A nanobody against a helical face of a Vibrio LprI family protein

An exposed isoleucine sits among several valines on the helical surface of the target, a lysozyme inhibitor LprI family protein from Vibrio. Together they form a nonpolar patch bordered by charged side chains. The binder is a nanobody, altered in steps that are each compared with the running best. All structures and outcomes here are computed predictions, not measurements, and real binding may differ.

Target sequence: MYCASKIYGVVDDVLNDQYKNTVKLLSKEQSKSLKTVQIKWIRNRDDKCAKIIDGSVVLDLSCSTKLTVESIYYLKQIERNPNDFNLLLNEYERGE

Starting nanobody: EVQLVESGGGLVQAGGSLRLSCVASGISIEDDFMAWYRQPPGNERDWVATIYISKTAYADSVKGRFTVSRDNAKNTLYLQMNSLEPEDTATYYCWDGTRDIWGQGTLVTVSS

In silico complex, binder last:
Amino acid sequence: MYCASKIYGVVDDVLNDQYKNTVKLLSKEQSKSLKTVQIKWIRNRDDKCAKIIDGSVVLDLSCSTKLTVESIYYLKQIERNPNDFNLLLNEYERGE
Amino acid sequence: EVQLVESGGGLVQAGGSLRLSCVASGISIEDDFMAWYRQPPGNERDWVATIYISKTAYADSVKGRFTVSRDNAKNTLYLQMNSLEPEDTATYYCWDGTRDIWGQGTLVTVSS
């Protein structure tokens, strides 16, 4: 429980750093497109990883960590291959 | 084939130090979510430390004594263990969380 929170914290920090690094390499138009996909991905992650326990919504941190690691992978591919942005963004948006 | 192989375990007296290595083959671990876990005799596996790109975190029981690091040129993950205590006795496992791959483990025994 506490360990999962620390692990998720590391992964979330990496996501934020990776997003900023990726955006630095993109045009204004590309950055807007990535932002739209990123927001949709965050909502989908939170929806997929939510659990209902005794009537309360609880976030499954292991689920969230796994999906966040996948998001970081796609963002890093875009950072390393910005000339393939449209292809890689489409792969990210389809997910998984 | 893809493998993680731990080494560097052994018998050490309390207060001593060991450095564990986890050599990856068949994959590059440079961008991977990597961790060390340990399983004390007769107990469940416990998280020890995580490294992901440049970010690290540690279990409270090892913070300040253990350091996780990675050498990308050698494709190797390390765990430097200082000020070892008998409670650190365990089989230590390397885990690639990006790919969900485990090593086979290396035994660390800390005598009093």

Numbering is sequential along each chain and follows no antibody scheme. In the starting model, binder Phe33 in CDR1 and Tyr52 in CDR2 cover the patch, while framework Trp47 rests against target Cys3, Lys6 and Ile7. Around them, binder Asp31, Lys55 and Asp60 form salt bridges with target Arg80, Asp17 and Lys6, respectively.

The first step, F33Y, adds a hydroxyl to the ring that lies against target Ile7, Val11, Thr65 and Val69. The result is a large predicted loss, and the nanobody can no longer be placed reliably. A likely cause is the cost of burying a polar group among mostly nonpolar neighbours.

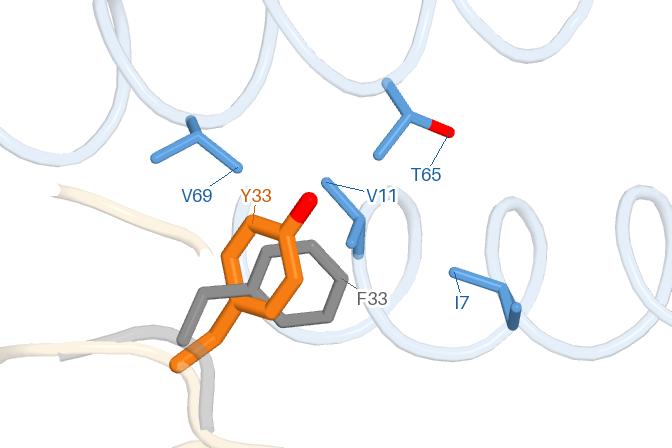
F33Y is laid onto the earlier pose, with the old side chain gray, the new one orange, and target Ile7, Val11, Thr65 and Val69 blue. These views use one predicted model apiece and draw its polar contacts as dashes; the description keeps to bonds found in a majority of the models.

D31G removes a CDR1 side chain that touches target Lys76 and pairs with Arg80. The variant ranks worse. It adopts a different pose, in which the glycine only grazes target Arg43. The aspartate probably helps orient the nanobody against the basic edge of the site.

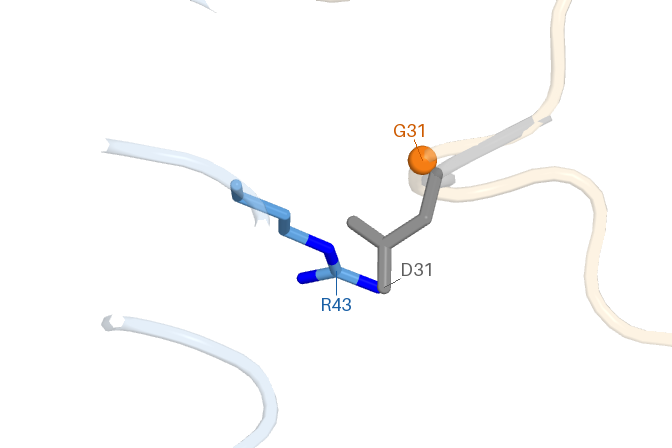
D31G is shown near target Arg43, with the old binder laid onto the new pose.

Y52H replaces the CDR2 tyrosine that spans target Val11, Val14, Val69 and Ile72. This design is predicted to bind far worse, and its position on the target is uncertain. Histidine is smaller and more polar, and presumably covers these aliphatic side chains poorly.

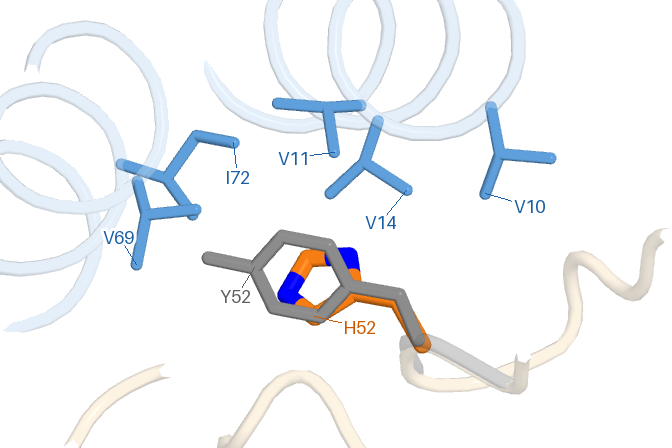
Y52H is overlaid on the earlier pose beside target Val10, Val11, Val14, Val69 and Ile72.

S54D puts an acid at a CDR2 position where serine has no consistent contact with the target. The predicted effect is positive, and the variant becomes the running best. Binder Asp54 lies near target Asp17, where like charges should repel, so the contacts do not explain the gain.

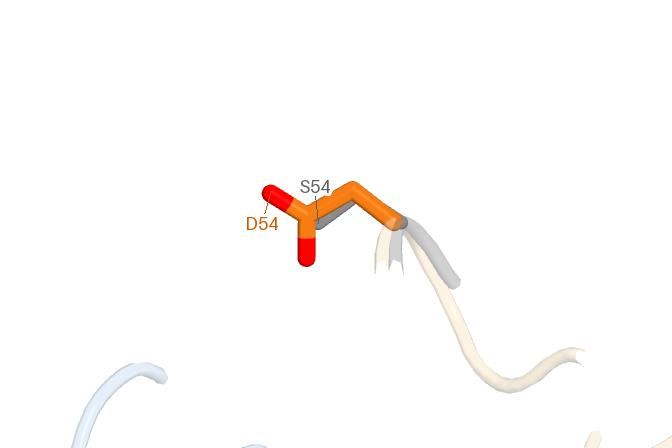
S54D is shown with no target residue close enough to draw.

With Asp54 in place, F33Y again alters the ring over target Ile7, Val11, Thr65 and Val69. The substitution is expected to hurt. Tyrosine keeps all of these contacts except Val11, and binder Thr98 in CDR3 now reaches target Val69. The hydroxyl still seems a poor match for its surroundings.

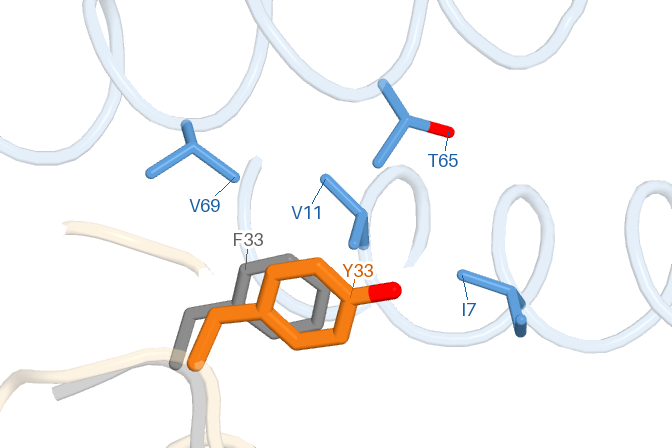
F33Y appears with target Ile7, Val11, Thr65 and Val69.

E30W/T56F introduces aromatic rings at binder Glu30 in CDR1 and Thr56 in CDR2, which only brush target Arg80 and Val10, respectively. The ranking is essentially unchanged, and neither substitution is kept. The tryptophan finds no lasting partner, and the phenylalanine still just skims Val10. Binder Thr50 gains contact with that valine, while binder Tyr52 loses target Val69. Extra bulk at these peripheral positions apparently buries little useful surface.

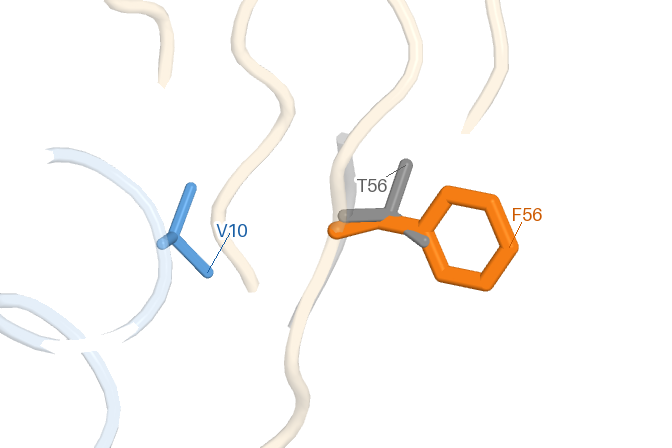
T56F is shown beside target Val10.

I53M exchanges a branched CDR2 side chain, resting on target Val14, for a longer and more flexible one. This brings a predicted gain, and Met53 joins Asp54 in the running best. Methionine touches the same valine, while a salt bridge that binder Asp31 had made with target Lys76 is lost. Flexibility may allow a better fit, but the contacts offer no clear explanation.

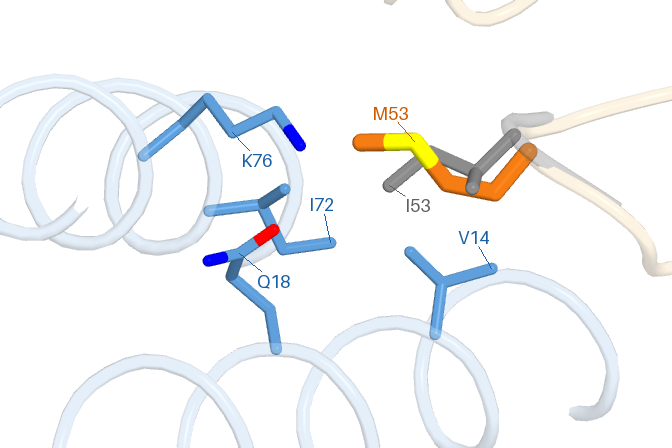
I53M is drawn with target Val14, Gln18, Ile72 and Lys76.

F33Y is now made in the Met53 design, where phenylalanine still meets target Ile7, Val11, Thr65 and Val69. It ranks worse than the running best. The Val11 contact disappears as before, and the hydroxyl remains a plausible liability.

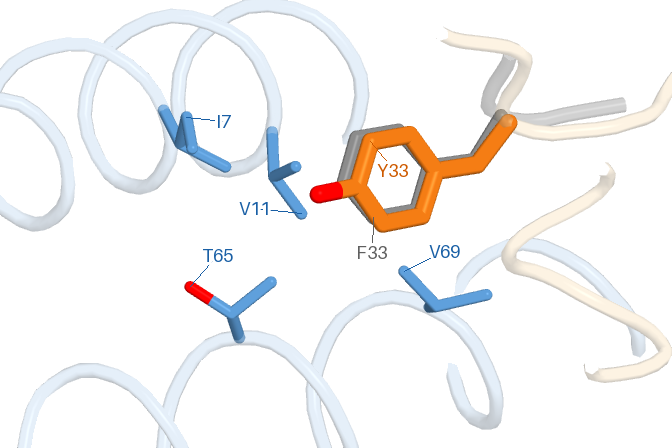
Target Ile7, Val11, Thr65 and Val69 are shown around F33Y.

Y52M/K55Y changes both the tyrosine over target Val11, Val14, Val69 and Ile72 and the CDR2 lysine that lies along target Asp13 and Val14 and pairs with Asp17. The predicted effect is neutral, so the running best stands. Methionine reaches only Val14 and Ile72, while the new tyrosine keeps the lysine's neighbours and hydrogen bonds to Asp17. Binder Asp31 regains its bridge to target Lys76, binder Ala57 meets target Lys6, and binder Asp54 is no longer close to Asp17. These gains and losses may cancel.

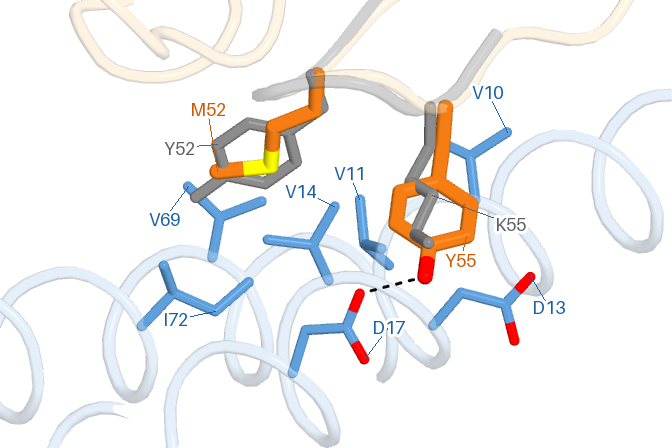
Y52M/K55Y is shown with target Val10, Val11, Asp13, Val14, Asp17, Val69 and Ile72.

F33W enlarges the ring facing target Ile7, Val11, Thr65 and Val69. The variant is predicted to bind about as well and is not carried forward. Tryptophan gives up Val11 just as tyrosine does, so losing that contact cannot by itself account for tyrosine's penalty. The hydroxyl is the likelier cause.

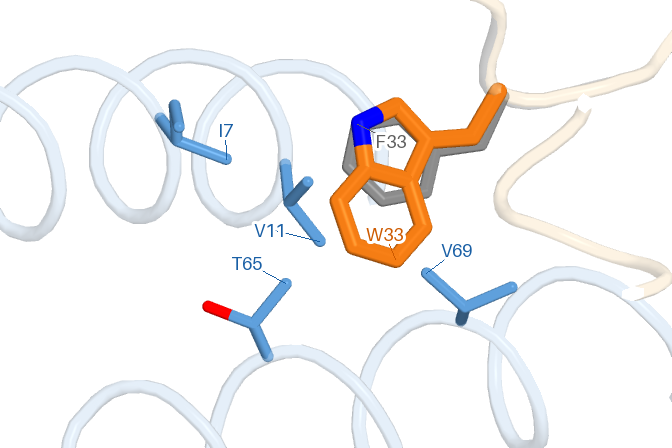
F33W appears beside target Ile7, Val11, Thr65 and Val69.

F33Y/K55F modifies the same ring on the nonpolar patch and replaces the lysine that contacts target Asp13, Val14 and Asp17. The predicted effect is strongly negative, and no dependable pose emerges. Since F33Y alone costs less in this background, Phe55 probably adds to the damage, perhaps because it offers Asp17 neither a charge nor a hydrogen bond.

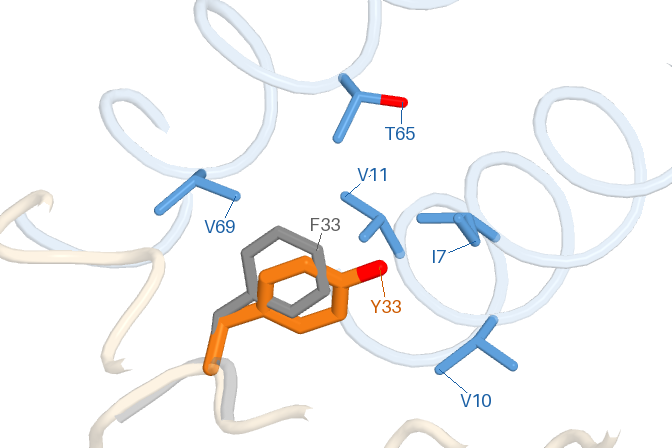
F33Y is laid onto the earlier pose near target Ile7, Val10, Val11, Thr65 and Val69.

T50N substitutes an amide for the CDR2 threonine that touches target Val10. The design ranks far worse, leaving its placement unresolved. Asparagine lacks threonine's methyl group and is probably too polar for this part of the patch.

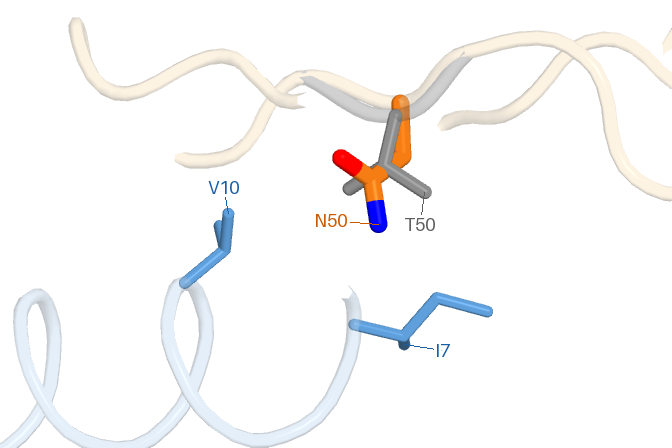
T50N is overlaid on the earlier pose with target Ile7 and Val10.

Y58E/T98A changes a CDR2 tyrosine that makes a backbone hydrogen bond to target Lys6, along with the CDR3 threonine touching target Val69. No appreciable change is predicted, and the pair is set aside. Glutamate preserves the hydrogen bond, as a backbone interaction allows. Alanine loses steady contact with the target, and binder Asp31 loses its bridge to target Arg80, which suggests that both interactions can be spared here.

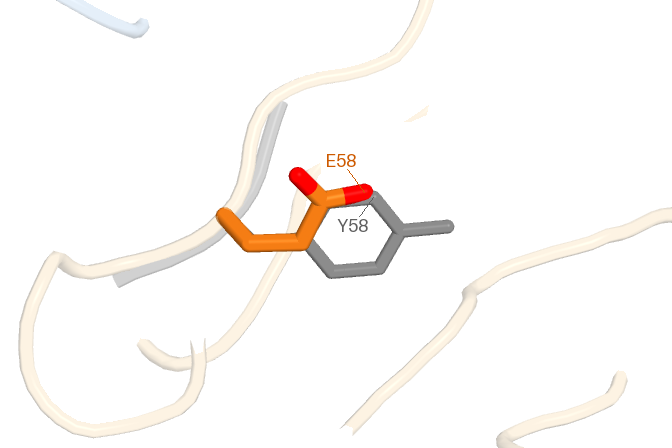
Y58E is shown without target residues, as none is near enough to draw.

F33Y/T50L combines a hydroxyl on the ring over target Ile7, Val11, Thr65 and Val69 with a leucine in place of the threonine on target Val10. The pair is expected to help, and both substitutions enter the running best. Binder Leu50 now lies against Ile7, while Tyr33 retains only Val69. Binder Met53, Lys55 and Ala57 gain contacts with target Lys76, Val10 and Lys6, respectively. Leucine may take over the covering of Ile7 and let the tyrosine sit where its hydroxyl is tolerated. T50L is not tested alone, so it is unclear whether the tyrosine contributes or is merely accommodated.

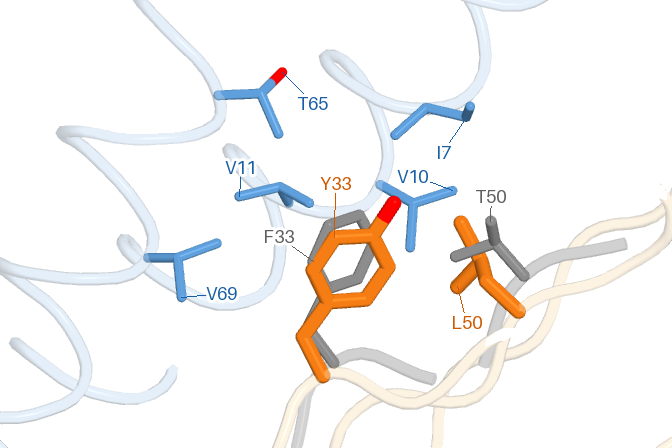
F33Y/T50L is drawn with target Ile7, Val10, Val11, Thr65 and Val69.

K55V/Y58D replaces the lysine that runs past target Val10, Asp13 and Val14 to Asp17, and the tyrosine with the backbone bond to target Lys6. A large predicted loss follows, with no trustworthy arrangement of the complex. Valine cannot form the salt bridge, and removing a positive charge may leave binder Asp54 unbalanced near the target's aspartates. Either substitution could be responsible, however.

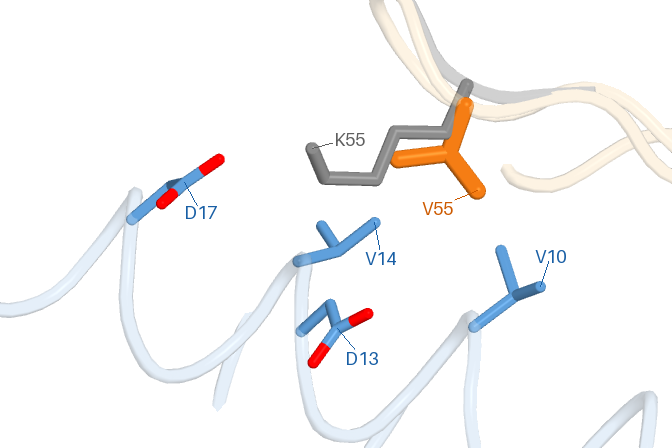
K55V is laid onto the earlier pose beside target Val10, Asp13, Val14 and Asp17.

Y52D puts a short acid in place of the ring covering target Val11, Val14, Val69 and Ile72. The variant is predicted to bind far worse and has no well-defined pose. As with histidine, the likely problem is lost nonpolar coverage, here compounded by a charge that is costly to strip of water.

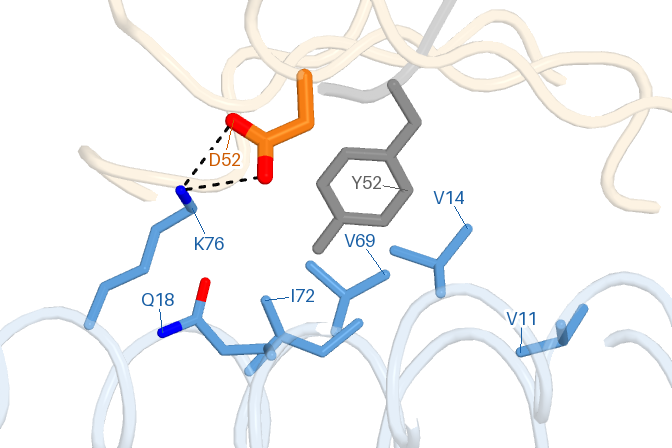
Y52D is shown with target Val11, Val14, Gln18, Val69, Ile72 and Lys76.

Y33S removes the CDR1 ring that rests on target Val69. This is expected to hurt greatly, and the binding geometry becomes uncertain. Although the tyrosine's direct contact is limited, its bulk may fill space at the interface or support the neighbouring binder loops.

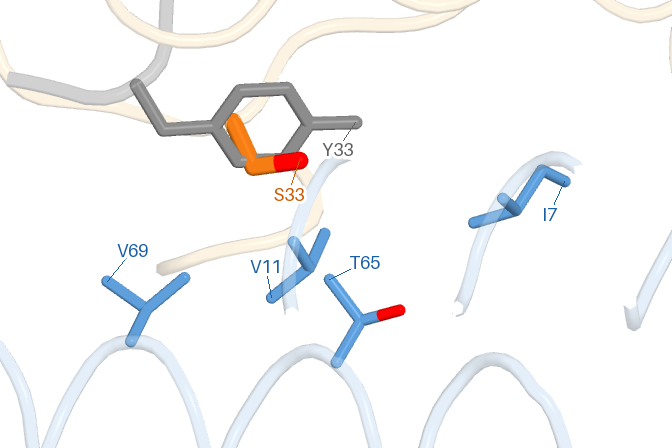
Y33S appears with target Ile7, Val11, Thr65 and Val69.

The best design overall carries F33Y/T50L/I53M/S54D. It ranks far better than the starting nanobody, and its interface is predicted with confidence.

Final nanobody: EVQLVESGGGLVQAGGSLRLSCVASGISIEDDYMAWYRQPPGNERDWVALIYMDKTAYADSVKGRFTVSRDNAKNTLYLQMNSLEPEDTATYYCWDGTRDIWGQGTLVTVSS

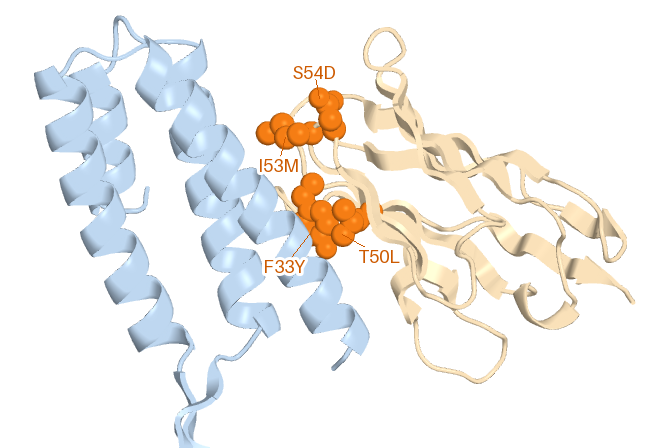
The final complex is shown with the target pale blue, the binder pale orange, and the side chains changed by F33Y/T50L/I53M/S54D as orange spheres.

The predictions favor a binder that covers target Ile7, Val10, Val11, Val14, Val69 and Ile72 with large, mostly nonpolar side chains. Alongside the unchanged Trp47, this means tyrosine at binder position 52, methionine at 53, and an aromatic ring at 33. Phenylalanine or tryptophan suits position 33 when position 50 is threonine, whereas tyrosine is favored only together with Leu50. Methionine at 52 is tolerated when accompanied by Tyr55.

At the rim, the favored design pairs binder Glu30 and Asp31 with target Arg80, and binder Asp60 with target Lys6. Position 55 appears to need a long side chain that can form a salt bridge or hydrogen bond with target Asp17, and aspartate is preferred to serine at 54 for reasons that remain unclear. The predictions argue against small polar or charged residues at 52, serine at 33, asparagine at 50 and glycine at 31, and, less certainly, against a purely nonpolar side chain at 55.